The target is the major tail protein.

Target sequence: MALVPSGIKKVDRSQWLTYLDTTPSEDTQNWAILGVGITEFAIAYNPQVDTEKWIIEDNARNDHTSNQKQGSVSQKIYKGDPCFEFAHKGCDKLNYITHILEIDRWNGTTEGKYPAKMSDGMIAITQKGGDNAVLEYDLYFNGEPTEGEVTFTGDVPTFAPKVG

Starting binder sequence: SSPPEMILDALKSPEFRKLLKKYVAEKDEEKSNEIADDMGKRFLKRFGLKESKKEDRRKAQKFNFVIWQYAKRKRQ

In silico complex, binder last:
């Protein structure tokens, strides 16, 4: 550790928490943790073309205007996993909407508040089955996330958007 | 054809433009989602794609994401 500057600490993978909103049409927050049965989950930032401008403004141009944020999930199926139970309801849908909550639990305050972001999201189920009981889906993030903080009551997070 | 080209081709058609207007105007969330889902299934049919094939399904899902982004922006 002599080669590592003072104050640099390893962040444990378990300190990067992601949740899916299981009641996206309701004001009441019901977050299900994304992690049971998942060995890998990564968020990729992909270049995108502004297709809206092409459609609306008579094909003015296709410019790269933002990076498309996308998660890819491969999830083993466990009875009683609320994240799986919610995602699975979207198997026959091409338009399955949620909110995605990302929590930096590694950067909490002494008051137990953790930086967090909430995004509008779409669950895109790509496959169910294979050699194991697995559900595969993509998570598409739409627009700018809402910045805020999370507090936990037991294991249950509550998101509070940043004022101002 | 590439997915961006397929999406633009579909959205230039009168059928999809009419459905897109209906989708944007619909205030009921459940009915709105049903219209979008129908558009995704029509997208599959337009290009001879099968919802059961992973690659084809992803193309329709990307189409649905694009119209959802559009609708959210227009409803502001």
């Amino acid at each position: 550790m002599a080669l590592v500057p003072s104050g640099i600490k390893k962040v444990d993978r378990s300190q990067w928490l992601t949740y899916l909103d299981t009641t996206p049409s309701e004001d009441t927050q019901n977050w299900a943790i994304l992690g049971v049965g998942i060995t890998e989950f990564a968020i990729a930032y992909n270049p995108q073309v502004d297709t809206e401008k092409w459609i609306i403004e008579d094909n003015a141009r296709n410019d790269h205007t933002s990076n498309q944020k996308q998660g890819s999930v491969s999830q083993k199926i466990y009875k009683g996993d609320p994240c799986f139970e919610f995602a699975h309801k979207g198997c026959d849908k091409l338009n399955y909407i949620t909110h995605i909550l990302e929590i930096d639990r590694w950067n909490g305050t002494t008051e137990g508040k953790y930086p967090a972001k909430m995004s509008d999201g779409m669950i895109a189920i790509t496959q169910k089955g294979g050699d194991n009981a697995v559900l595969e889906y993509d998570l598409y993030f739409n627009g700018e996330p809402t910045e805020g903080e999370v507090t936990f009551t037991g294991d249950v997070p509550t998101f509070a958007p940043k004022v101002g | 054809s590439s997915p961006p080209e397929m999406i633009l081709d579909a959205l230039k058609s009168p059928e999809f433009r009419k459905l897109l207007k209906k989708y944007v105007a619909e205030k009921d969330e459940e009915k709105s989602n049903e219209i979008a889902d129908d558009m995704g299934k029509r997208f599959l049919k337009r290009f001879g794609l099968k919802e059961s094939k992973k690659e084809d399904r992803r193309k329709a899902q990307k189409f649905n994401f694009v119209i959802w982004q559009y609708a959210k922006r227009k409803r502001q």

All structures and outcomes here are computed, so better and worse refer to predictions, not measured affinities.

How does the starting binder respond to K41N, E51Q, W68F and Q69R together?

Result: The variant scores far below the start and has no reliable docking position. Binder K41 and E51 only grazed the target, but in helix 4, W68 lay against target I97, D120, G121, M122 and N142, and Q69 against N142. A smaller ring may cover that patch poorly, though no single mutation can be blamed.

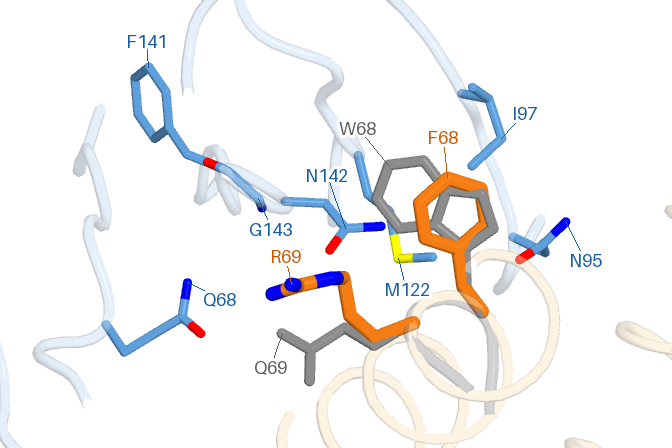
W68F and Q69R, laid onto the earlier pose near target I97, M122 and N142, with old side chains gray, new ones orange and target residues blue. Each close-up shows one of several predicted models, with close polar atoms joined by dashes; some don't hold up in repeat predictions, and the text doesn't count them.

What about R58K, K62T, Q69L and Y70W, all in helix 4?

Result: This set also ranks far worse, with no dependable pose. Binder R58 formed a salt bridge with target D138, Y70 rested on target E52 and I56, and Q69 on target N142, while K62 made little contact. Lysine keeps arginine's charge but not its reach or hydrogen-bonding geometry, one of several possible costs.

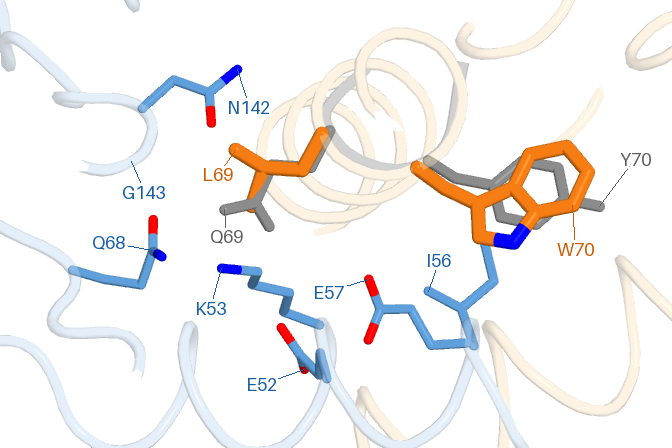
Q69L and Y70W near target E52, I56 and N142.

What happens with K41R, Q61I, F65V and W68F?

Result: They are predicted to impair binding severely, and the binder's placement becomes uncertain. Binder Q61 hydrogen-bonded to the backbone of target I125, which an isoleucine side chain cannot do. F65 covered target M122, Y140, F141 and N142, so shrinking both it and W68 probably strips away much of the aromatic packing.

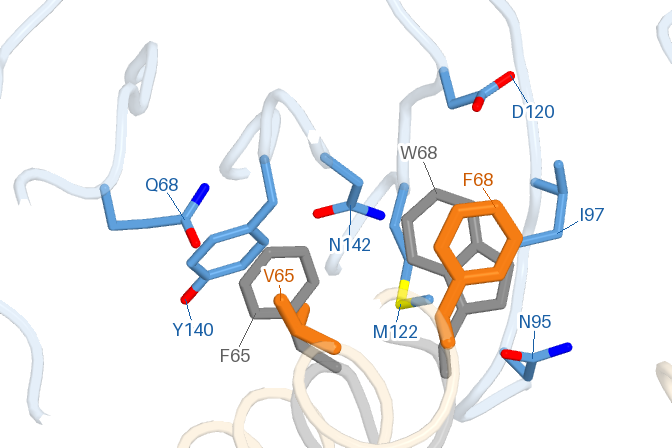
W68F and F65V near target I97, M122 and Y140.

How do E29D, A60L, F65D and Y70Q fare?

Result: The variant falls far below the start, without a trustworthy pose. Binder E29, in helix 3, hydrogen-bonded to target S25, and the small A60 sat against target L94. Replacing F65 with a charge beside target M122 and Y140 is a plausible cause, but crowding at position 60 or losing the Y70 ring could contribute.

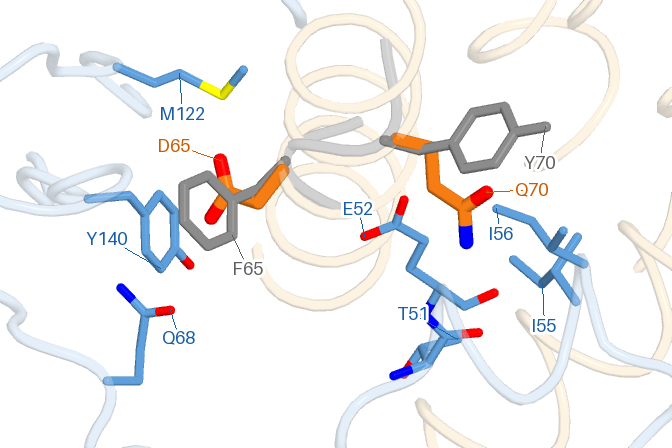
F65D and Y70Q, laid onto the earlier pose near target E52, I56, M122 and Y140.

What does L11V do in helix 1?

Result: It ranks better and becomes the running best. Leucine touched target I55, whereas valine touches I56. Elsewhere, binder K72 gains a hydrogen bond to the backbone of target N142, and Y70 loses its contact with target E52. The shorter hydrophobic side chain may let the helices settle differently against the target.

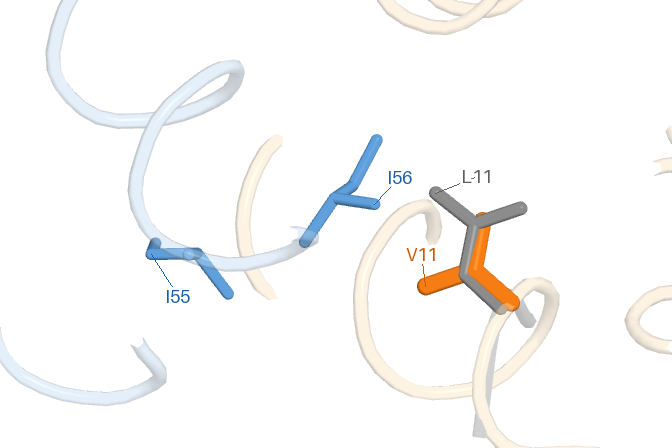
L11V beside target I55 and I56.

With V11 in place, what follows from P4H, K12T, K72N and R73M?

Result: The variant scores far below the running best. Binder K72 loses its salt bridge to target D120 and its backbone hydrogen bond to N142. R73 loses a salt bridge to target E57, although its unfavorable proximity to target K53 also goes. H4 adds a hydrogen bond to target E52, D37 adds one to the backbone of target N95, and T12 merely brushes target I55. The lost charge pairs probably outweigh these gains.

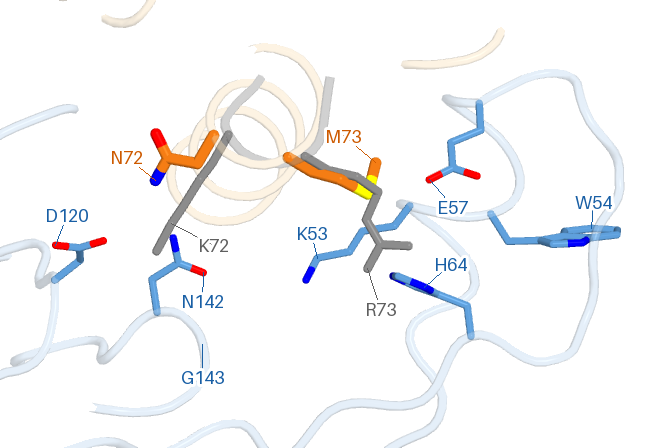
R73M and K72N near target K53, E57, D120 and N142.

Does reversing a charge in a binder loop, K53D, matter?

Result: The ranking is essentially unchanged, and the mutation is not kept. Neither side chain holds a steady contact with the target, which likely explains the tolerance.

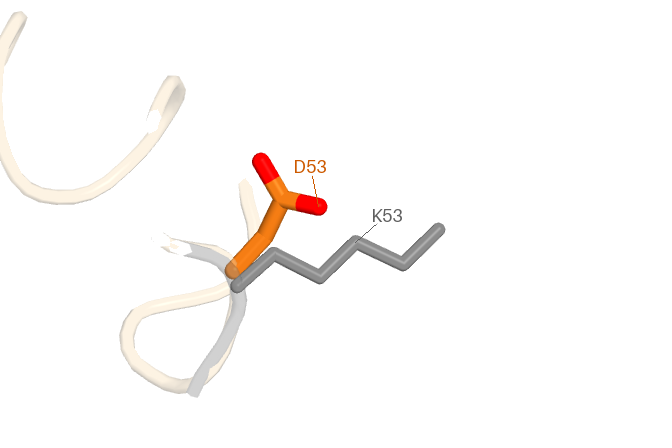
K53D, with no target residue close enough to draw.

What about K74R, near the end of helix 4?

Result: It ranks worse than the running best. Neither lysine nor arginine contacts the target steadily, while binder V11 gains contact with target I55 and R73 with target E52. The contacts do not explain the decline.

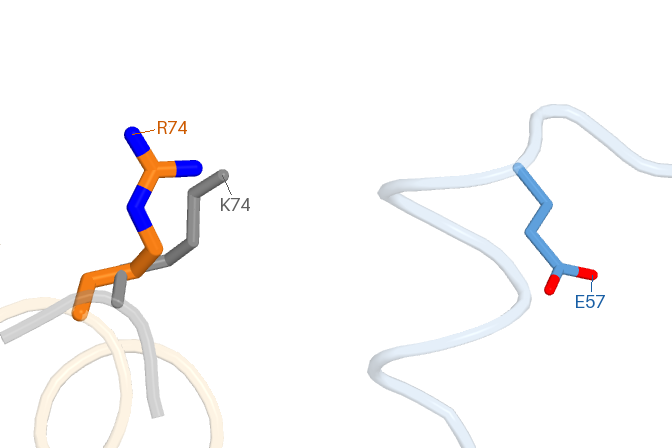
K74R with target E57.

How does L8F in helix 1 compare?

Result: It is predicted to impair binding. Leucine rested on target I55, and phenylalanine instead meets target W54, N59 and R61. The larger ring reaches more of the target but may fit less comfortably.

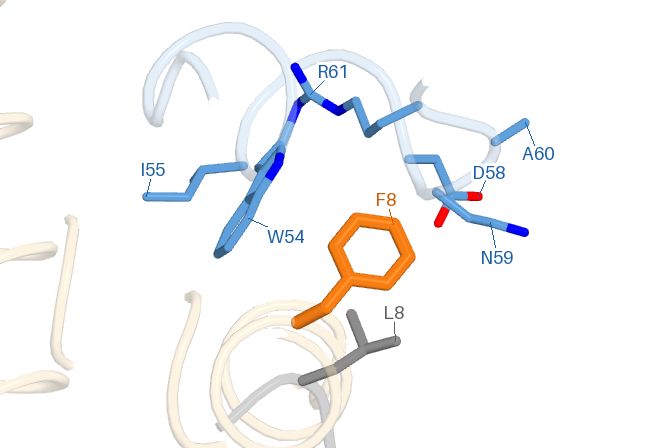
L8F near target W54, I55, N59 and R61.

What is the effect of Q61K alone?

Result: The variant ranks far worse, and no convincing pose emerges. Binder Q61 lay against target A124 while hydrogen-bonding to the backbone of I125. A long, positively charged side chain may be hard to bury in this partly hydrophobic spot.

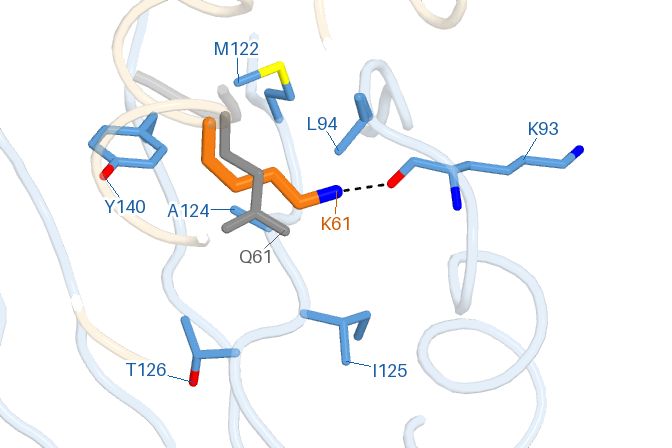
Q61K near target L94, A124 and I125.

And K54L, early in helix 4?

Result: It scores far below the running best and cannot be placed reliably. Binder K54 lay along target T126 and formed a salt bridge with E136. Leucine offers packing but no charge, suggesting that the charge pairing matters.

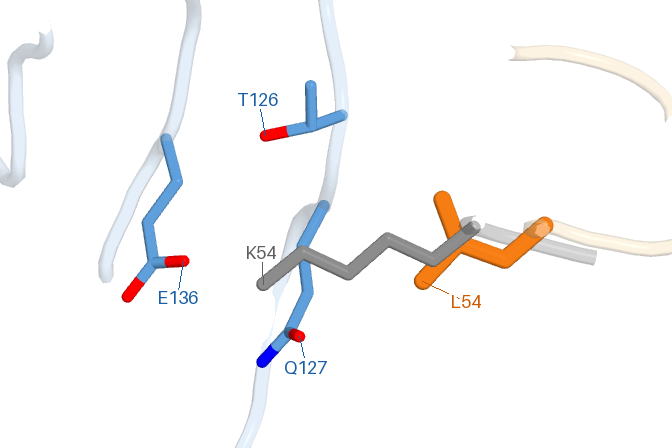
K54L near target T126 and E136.

What does D37V do in helix 3?

Result: Predicted binding is greatly impaired, with the pose left in doubt. Binder D37 touched target K93 and hydrogen-bonded to the backbone of L94. Valine's side chain cannot make that bond and is also a poor helix former, and either could explain the loss.

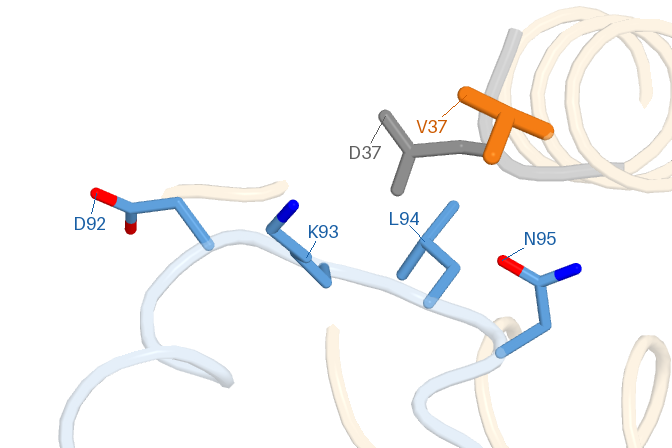
D37V beside target K93, L94 and N95.

How about I7N in helix 1?

Result: This variant ranks far worse, again lacking a dependable pose. Binder I7 only grazed target E52, so direct contacts do not account for the drop. Isoleucine may help hold the binder's own helices together, a role asparagine would fill poorly.

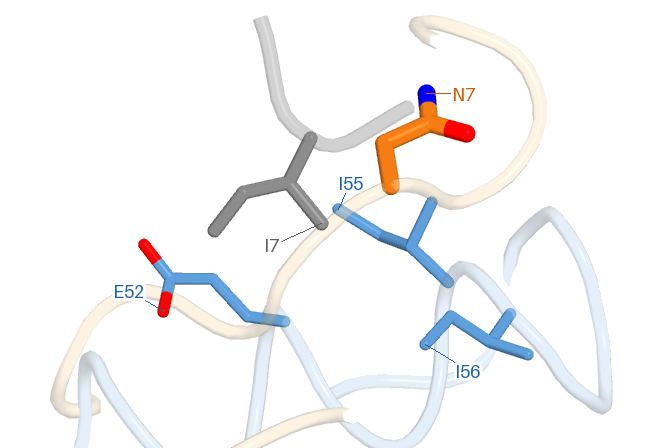
I7N, laid onto the earlier pose near target E52, I55 and I56.

What happens when E29D, N33Q, D37E and A60T are combined?

Result: The set scores far below the running best, and its docking is uncertain. Binder E29 by now only brushed target P24 and S25, but N33 hydrogen-bonded to target N95, and both D37 and A60 engaged target L94. Several lengthened or bulkier side chains may disturb the fit to this target loop, though their effects cannot be separated.

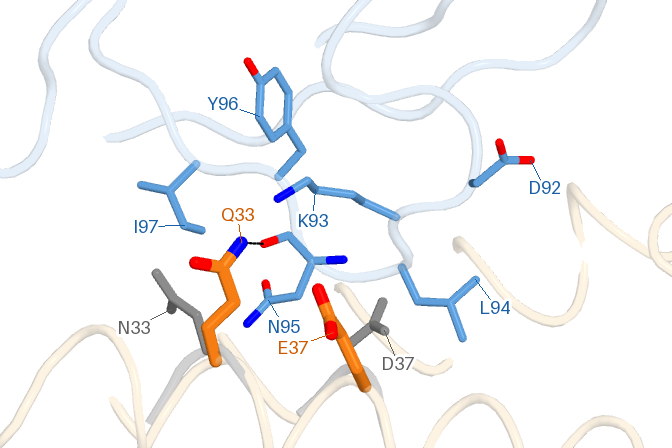
D37E and N33Q beside target K93, L94 and N95.

How does Q61H compare with the running best?

Result: It is predicted to improve binding and is carried forward. Histidine keeps glutamine's contact with target A124 and its hydrogen bond to the I125 backbone. It also lies against target L94 and hydrogen-bonds to that residue's backbone. A compact, polar and usually neutral ring appears to link the target's loop and strand in a way that lysine does not.

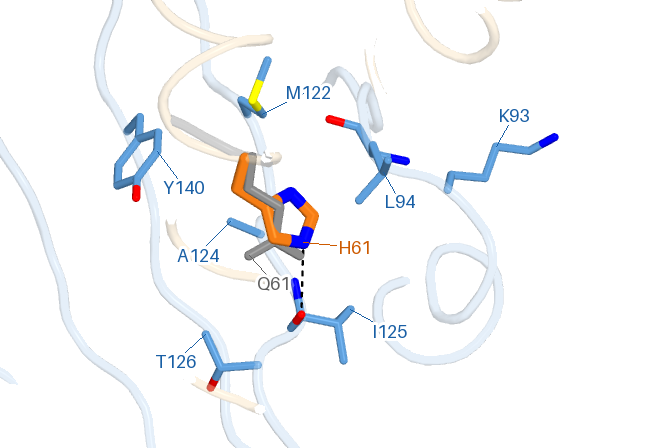
Q61H near target L94, A124 and I125.

With V11 and H61 in place, what do L8A, D37E, K53D and K74V do?

Result: The variant scores above the running best, and all four mutations are kept. Binder E37 retains the hydrogen bond to the backbone of target L94, adds one to that of N95, and lies along K93, L94 and N95. A8 touches target W54 in place of I55, while positions 53 and 74 still have no steady contact. Binder E29 loses its packing against target S25, and K41 its hydrogen bond to the backbone of target D92.

Glutamate's longer reach is a plausible contributor, but it was never tested alone. D37E also appeared in a set that ranked far worse, so its surroundings seem to matter.

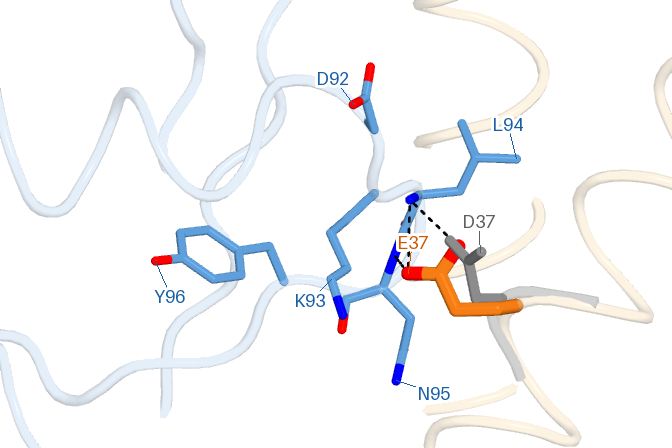
D37E beside target K93, L94 and N95.

This variant is the overall best. It carries L8A, L11V, D37E, K53D, Q61H and K74V, ranks far better than the start, and has a confidently predicted interface.

Final binder sequence: SSPPEMIADAVKSPEFRKLLKKYVAEKDEEKSNEIAEDMGKRFLKRFGLKESDKEDRRKAHKFNFVIWQYAKRVRQ

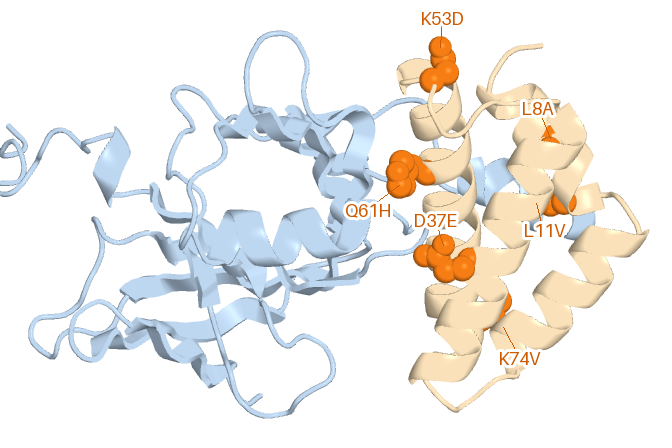
The final complex, with the target pale blue, the binder pale orange and side chains that differ from the start as orange spheres.

For this target, the predictions favor a binder whose helix 4 carries most of the interface. Large aromatics at binder positions 65 and 68 cover the patch around target I97, M122, Y140 and N142, although they were only changed alongside other residues. Histidine is favored at 61, reaching the backbones of target L94 and I125. Positive side chains meet the target's acids, with binder K54, R58, K72 and R73 pairing with target E136, D138, D120 and E52, respectively.

The target loop from K93 to N95 appears to suit hydrogen-bonding side chains at binder positions 33 and 37, with a small alanine at 60. In helix 1, the best design places small hydrophobic residues at 8 and 11 against target W54 and I55.

The predictions argue against lysine at binder position 61, leucine at 54, valine at 37 and phenylalanine at 8. They also disfavor I7N and K74R, even though those positions have little or no contact with the target.